Q: The target is a PH domain-containing protein from Gordonia: MGNYSDLDRQEWIRGLSVHLADRADDAPWMTAVRIGDQSVTYGDLVDSLHGYRRVVDSHYMSVESAITAAVLHNIPSLAEMSPRDLARSMQEIVQWLGRDLGPIRSTLRSVV

The starting minibinder is: PSEEMIKKENEFKDKASKVIIVLQKKIKKLKYGNLTQEEKEKELEEAEKIVKKEKKKLEEFAKKHNLSKELLIPYLALILASLVMIYWLVEN

The predicted pose of the binder on its target:
Amino acid sequence: MGNYSDLDRQEWIRGLSVHLADRADDAPWMTAVRIGDQSVTYGDLVDSLHGYRRVVDSHYMSVESAITAAVLHNIPSLAEMSPRDLARSMQEIVQWLGRDLGPIRSTLRSVV
Amino acid sequence: PSEEMIKKENEFKDKASKVIIVLQKKIKKLKYGNLTQEEKEKELEEAEKIVKKEKKKLEEFAKKHNLSKELLIPYLALILASLVMIYWLVEN
Repeated sequence: MGNYSDLDRQEWIRGLSVHLADRADDAPWMTAVRIGDQSVTYGDLVDSLHGYRRVVDSHYMSVESAITAAVLHNIPSLAEMSPRDLARSMQEIVQWLGRDLGPIRSTLRSVV
Repeated sequence: PSEEMIKKENEFKDKASKVIIVLQKKIKKLKYGNLTQEEKEKELEEAEKIVKKEKKKLEEFAKKHNLSKELLIPYLALILASLVMIYWLVEN
């Protein structure tokens, strides 16, 4: 049996990566995330994400790990947070980045 | 870049990838291993110790061999991203 919540989240995350690529094509100069004095544009975020996607695919890592790494790459102050605070902050950042995608949809199917 | 530099870069990548593999095995264990909360918290504690130790070693290796930030930063980001995933799985 799989983790239906994790699978639904990972599918939403794949949609987010496409959405970010579209934003970077349309307005690469626009700020995607701002944390204190540090920020990253959609262009720079997606450039980093493309690089991390290649590594995560070859290491069986999730697309979410690639997005997390891309944000950390561009906003290094996040790495100074405790891992617990970083995990919470990253969840908020991901929800912010995907705010136009709607909520994560649960695939309601019978578990056999 | 010299053949020696390329060799040290590949050694760095290998070292960092091994840390990532260990963390990914823990992620699979947390997702599918039917662990108690106590067991999950022990996995997280071990992961924190591994990351603290191995991050320091990787930074020292990179400094010793003058490896670029462009090589160092991505692998450290992936290691930290893996630890973040572990925290999320333990707390949720």

A: All structures and binding effects here are computed predictions, not measurements.

Q: Would A81F with E91R leave the binder binding any differently from the starting design?

A: Yes, far more weakly by prediction, and the variant cannot be placed reliably. On the binder's third helix, A81 sits against target T68, while loop residue E91 forms a salt bridge with target R84. Phenylalanine may crowd the first site and arginine may repel the second, but their effects can't be separated.

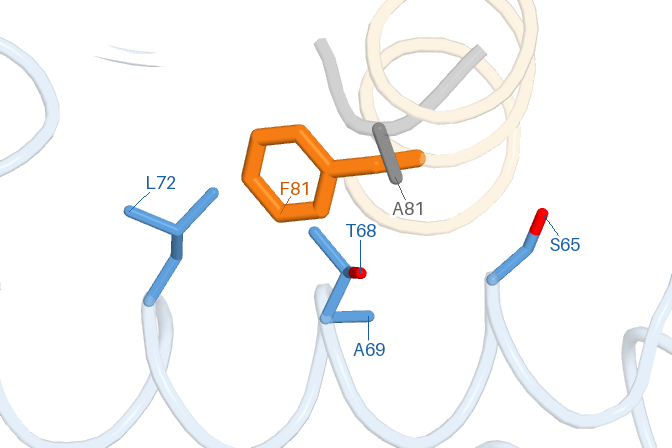
A81F near target S65, T68, A69 and L72, with the old side chain gray, the new one orange and target residues blue. Dashes in these pictures mark polar contacts in a single prediction; only those that persist from model to model count as bonds in the text.

Q: What are Q24V, L80I and Y87Q likely to do to binding?

A: Likely diminish it greatly, again with no trustworthy placement. Originally, Q24 on the first helix meets target M61. On the third, L80 rests against target L72, A79 and L86, and Y87 covers target P83, R84 and A87. Reshaping these side chains together may spoil the fit, so the starting design remains the current lead.

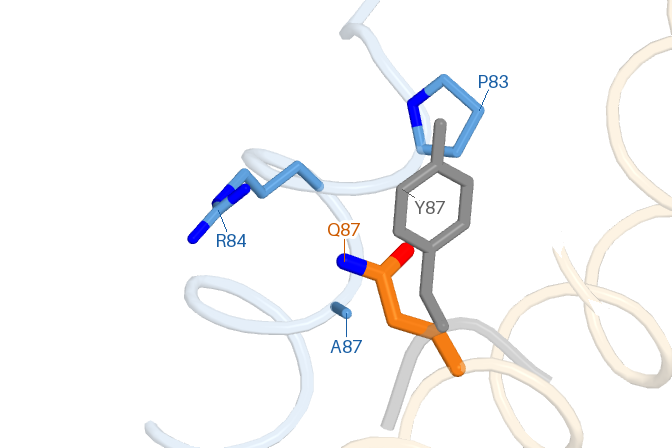
Y87Q beside target P83, R84 and A87.

Q: Does the variant with Q24K and W88Y outperform the current lead?

A: No, they are predicted to perform alike, so neither swap is kept. Lysine preserves the contact with target M61 and adds a hydrogen bond to the backbone of target H59. The smaller ring at 88 trades target R9 for Q91, suggesting that tryptophan is dispensable.

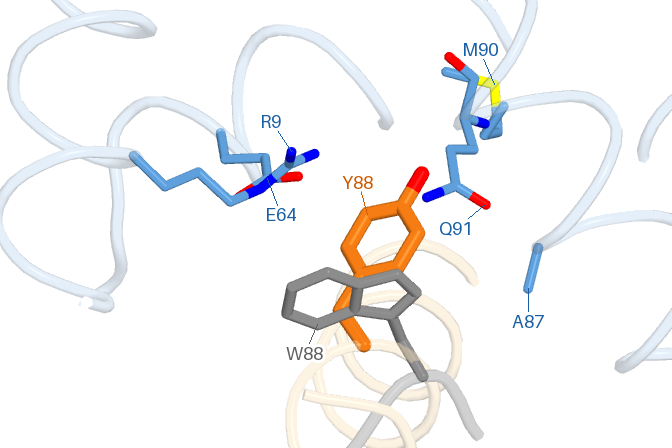
W88Y with target R9, E64, A87, M90 and Q91.

Q: What is the impact of I21N, Q24N and I73T on binding strength?

A: Predicted strength is essentially unaffected, and the lead stays. N21 grazes target H59, where isoleucine had no stable contact. N24 gives up target M61 for a hydrogen bond to the H59 backbone, and T73 meets target H73 as isoleucine did. These sites seem to tolerate small polar residues.

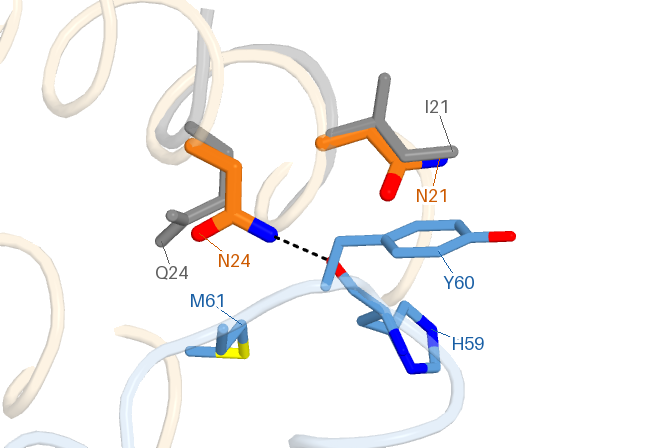
Q24N and I21N near target H59, Y60 and M61.

Q: Is it true, as my colleague thinks, that L78A with M85F binds more poorly than the current lead?

A: Yes, the prediction is much poorer. Binder L78 lies across a hydrophobic patch of target Y52, V55 and M61, and alanine reaches only M61. F85 meets target E64 just as methionine did. The uncovered patch is a plausible cause, despite added contacts elsewhere with target V55 and H59.

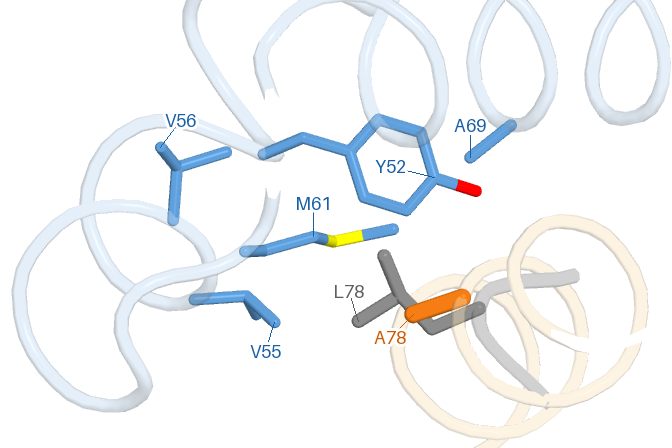
L78A facing target Y52, V55, V56, M61 and A69.

Q: Can the variant with L78M and L80Q out-bind the current lead?

A: No, it falls short in the prediction. Methionine keeps leucine's partners, target Y52, V55 and M61. Glutamine at 80 loses target A79 and puts a polar amide against target L72 and L86, which makes it the likelier liability.

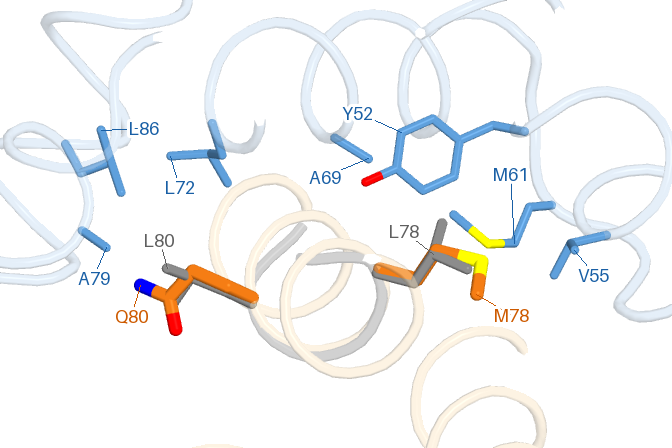
L78M and L80Q with target Y52, V55, M61, L72, A79 and L86.

Q: Would I73V with W88P leave binding any different from the current lead's?

A: Yes, it is predicted to be far stronger, and this becomes the current lead. V73 only skims target Y52 and H73, where isoleucine sat against H73. P88, late in the third helix, leaves target R9 and brushes Q91, while binder I20 gains target H59. These contacts don't explain so large a gain, though shedding bulk might let the helix settle better.

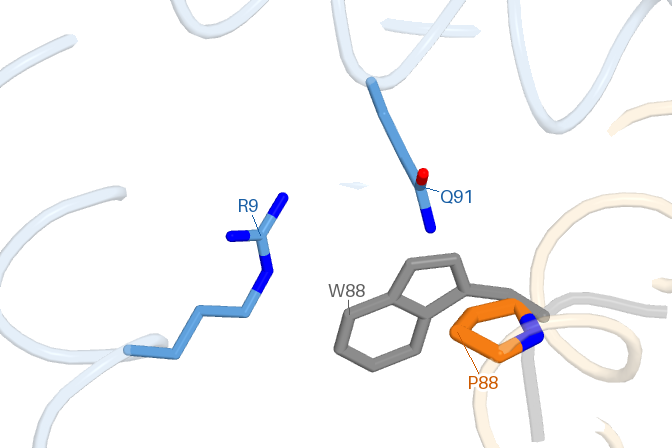
W88P near target R9 and Q91.

Q: What are S17L, E48L and Y87N likely to do to binding?

A: Likely diminish it sharply. L17 still touches target H59 but cannot make serine's hydrogen bond. L48, on the second helix, trades a glancing contact with target R84 for P83. N87 keeps only target A87 of tyrosine's partners, and binder L78 loses target M61. Any of these changes could contribute.

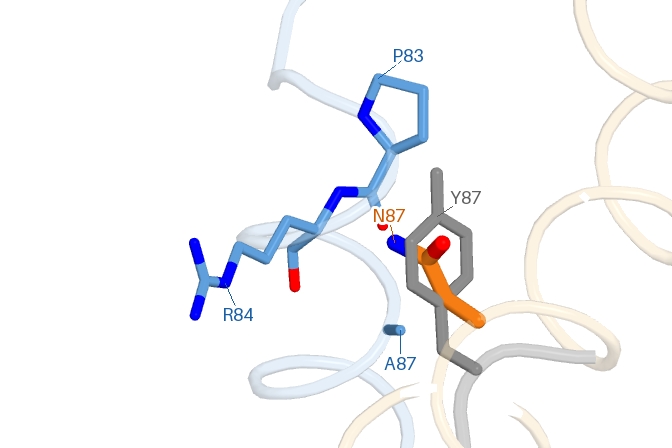
Y87N beside target P83, R84 and A87.

Q: Does the variant with A77M and L80G outperform the current lead?

A: No, it is predicted to underperform. M77 adds target L72 to alanine's contacts with Y52 and A69, but G80 abandons target L72, A79 and L86. Glycine also tends to destabilize helices. Both this round and the one with L80Q suggest that position 80 needs a hydrophobic side chain.

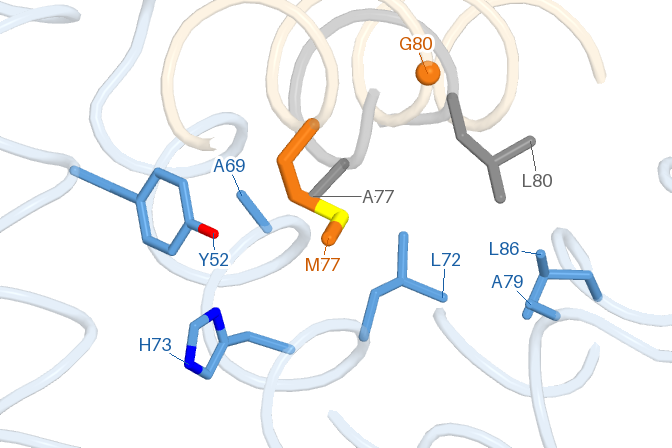
A77M and L80G with target Y52, A69, L72, A79 and L86.

Q: What is the impact of L78Y and Y87L on binding strength?

A: Predicted strength decreases greatly. Y78 keeps target M61 and reaches V56 but loses Y52, V55 and A69, while binder I20 loses target H59 and M61. L87 retains tyrosine's partners. The ring at 78 may be too bulky for its site, although this round doesn't isolate it.

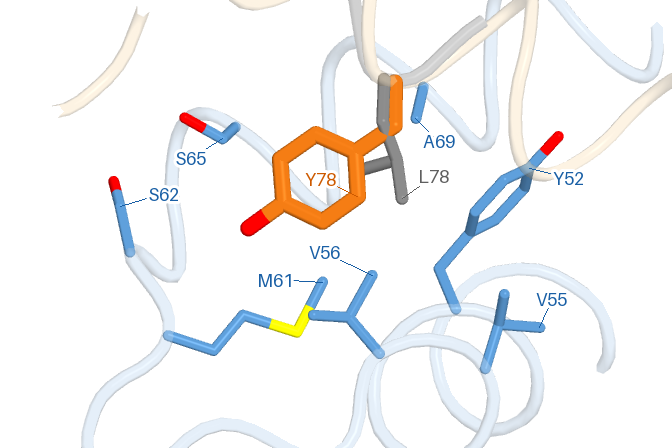
L78Y among target Y52, V55, V56, M61 and A69.

Q: Is my colleague right that Q24Y with E91T binds more poorly than the current lead?

A: Yes, according to the prediction. Y24 keeps target M61 and adds hydrogen bonds to target S62 and S65, but binder S17 loses its bond to target H59. Uncharged T91 only grazes target R84, giving up the salt bridge. The new bonds apparently don't repay the losses.

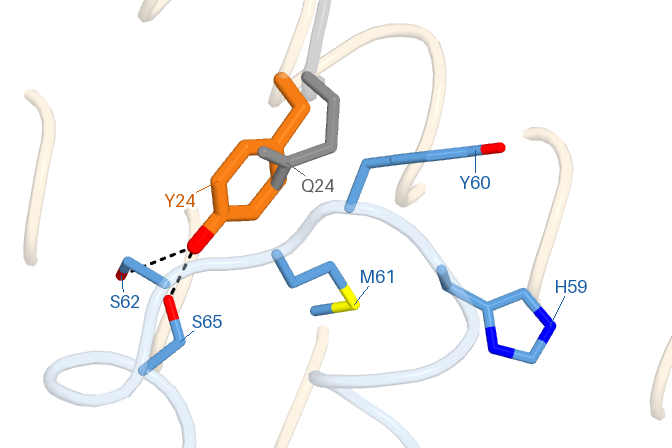
Q24Y near target H59, M61, S62 and S65.

Q: Can the variant with Q24R, Y75F and L78A out-bind the current lead?

A: No, it is expected to fall short. R24 exchanges target M61 for a hydrogen bond to the backbone of target Y60, and F75 sits more firmly on target V55 than tyrosine did. A78 again holds only target M61, losing Y52, V55 and A69, so an underfilled patch is a likely cost.

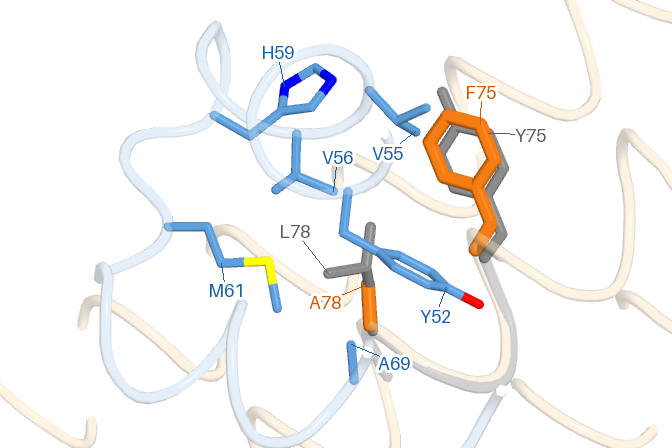
L78A and Y75F with target Y52, V55, H59, M61 and A69.

Q: Would A77N, S82A and V84L leave binding any different from the current lead's?

A: Yes, it is predicted to be stronger, and these swaps join I73V and W88P in the current lead. N77 keeps alanine's contacts, hydrogen-bonds to target Y52 and reaches L72. A82, like serine, skims target M61, but favors a helix more. L84 trades target M90 for P83 while keeping L86 and A87, and binder E91 gains a salt bridge to target R88. Each may help.

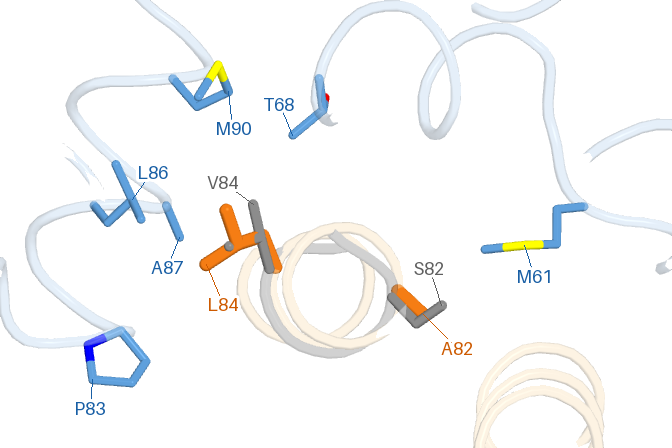
V84L and S82A with target M61, P83, L86, A87 and M90.

Q: What are Q24K, N77H and P88Y likely to do to binding?

A: Likely diminish it severely, and no dependable complex emerges. Histidine replaces the asparagine bonded to target Y52, and tyrosine restores bulk near target Q91. K24 and Y88 were tolerated together earlier, but Y88 then replaced tryptophan rather than proline, so histidine can't be singled out.

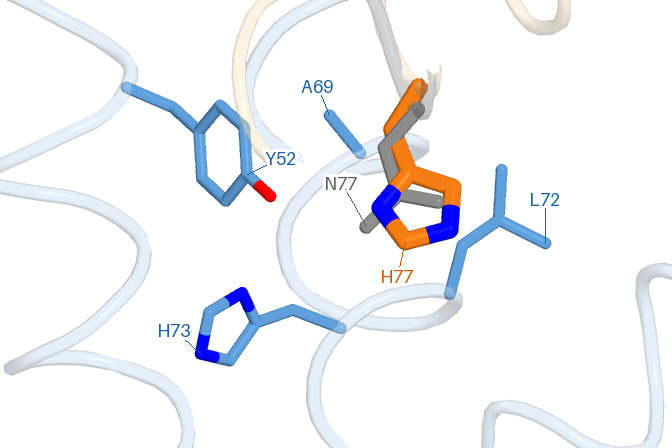
N77H laid onto the earlier design's pose, with target Y52, A69, L72 and H73.

Q: Does the variant with A82V and Y87L outperform the current lead?

A: No, it underperforms in the prediction. V82 lightly touches target S65 as well as M61, while L87 keeps target P83 and A87 but loses R84. Binder M85 also loses target T68. Valine's poorer fit to helices or the missing ring could be responsible.

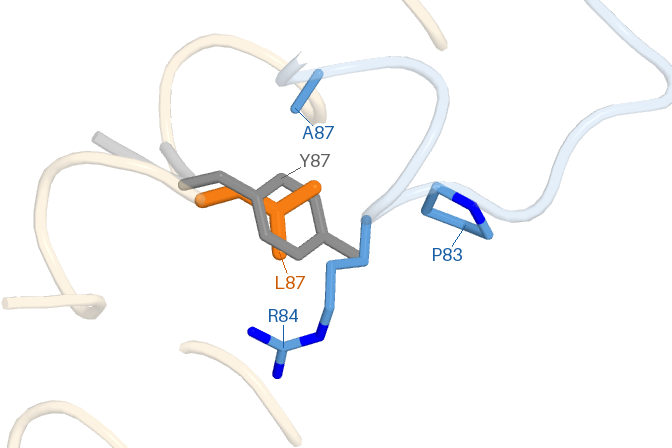
Y87L beside target P83, R84 and A87.

Q: What is the impact of Y32R and L78I on binding strength?

A: Predicted strength is about the same, so neither is kept. R32, on the first helix, drops tyrosine's faint contacts with target N3 and D6. I78 loses target A69 but still covers Y52, V55 and M61, suggesting that an aliphatic side chain of leucine's size can serve here.

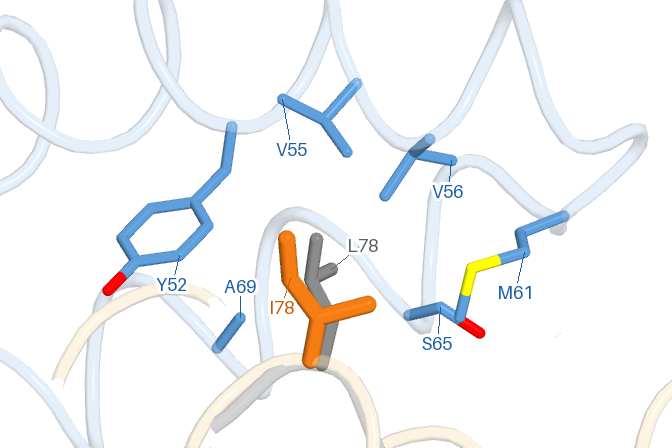
L78I among target Y52, V55, M61 and A69.

Q: Is my colleague right that P74F, N77Y and Y87N together bind more poorly than the current lead?

A: No, predicted binding is comparable, and the lead stays. F74 extends proline's contact with target Y52 to G51 and V55, and its backbone hydrogen-bonds to Y52. Y77 leaves target Y52 and A69, meeting L72 and H73, while N87 keeps only target A87. Gains may offset losses, and neither N77 nor Y87 appears indispensable.

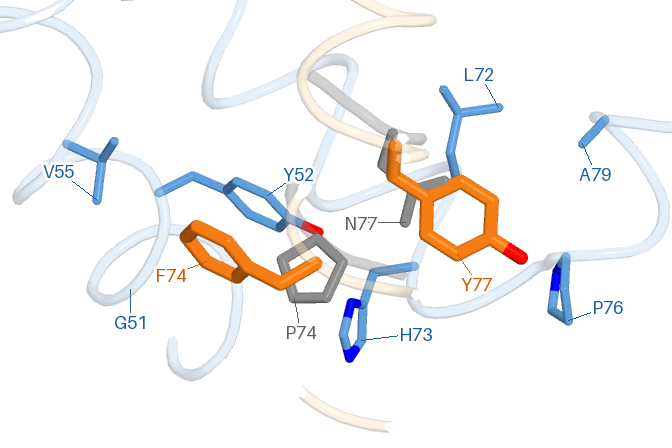
N77Y and P74F with target G51, Y52, V55, L72 and H73.

Q: Can the variant with E48F, L84I and Y87H out-bind the current lead?

A: No, it is predicted to fall short. F48 meets target P83 instead of grazing R84, I84 adds target T68 and M90, and H87 keeps tyrosine's partners. However, binder A81 loses target S65, M85 loses target T68, and E91 loses its bridge to target R88. These indirect losses may outweigh the additions.

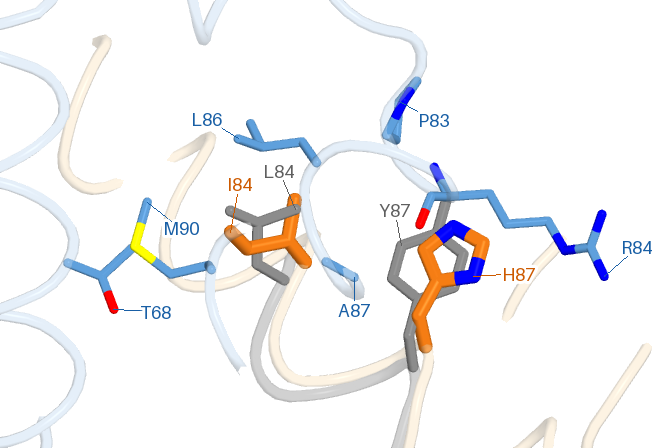
L84I and Y87H with target T68, P83, R84, L86, A87 and M90.

Q: Which design is best overall?

A: The one carrying I73V, A77N, S82A, V84L and W88P, which is predicted to bind far better than the start, with a confidently modelled interface.

Its sequence is: PSEEMIKKENEFKDKASKVIIVLQKKIKKLKYGNLTQEEKEKELEEAEKIVKKEKKKLEEFAKKHNLSKELLVPYLNLILAALLMIYPLVEN

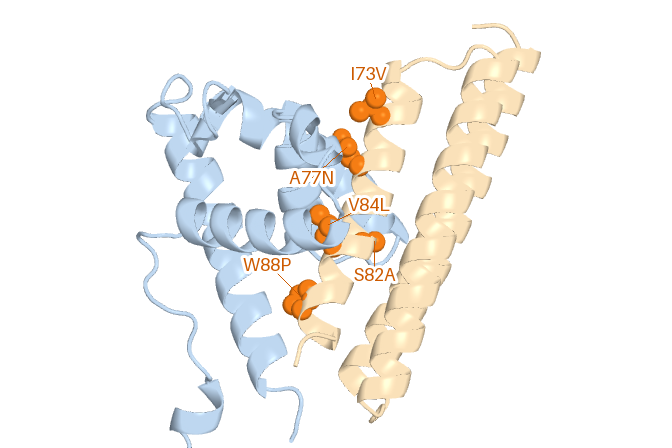
The final complex, with the target pale blue, the binder pale orange and side chains that differ from the start as orange spheres.

Q: What does this target want from a binder?

A: The predictions favor a largely hydrophobic third helix, though swaps made in groups leave individual preferences uncertain. Binder position 78 suits leucine or isoleucine against target Y52, V55 and M61. Leucine at 80 covers target L72, A79 and L86, and leucine at 84 meets target P83, L86 and A87. Small residues suit 81 and 82, asparagine at 77 offers target Y52 a hydrogen bond, and tyrosine is a reasonable choice at 87. Valine at 73 and proline at 88 are favored as a pair.

Around this core, the favored design keeps binder S17 bonded to target H59, I20 against target H59 and M61, K31 paired with target D6, and E91 paired with target R84 and R88.

The predictions argue against alanine or tyrosine at 78, glycine or glutamine at 80, bulk at 81 and losing the negative charge at 91. They also discourage adding contacts at the expense of those already holding the helices in place.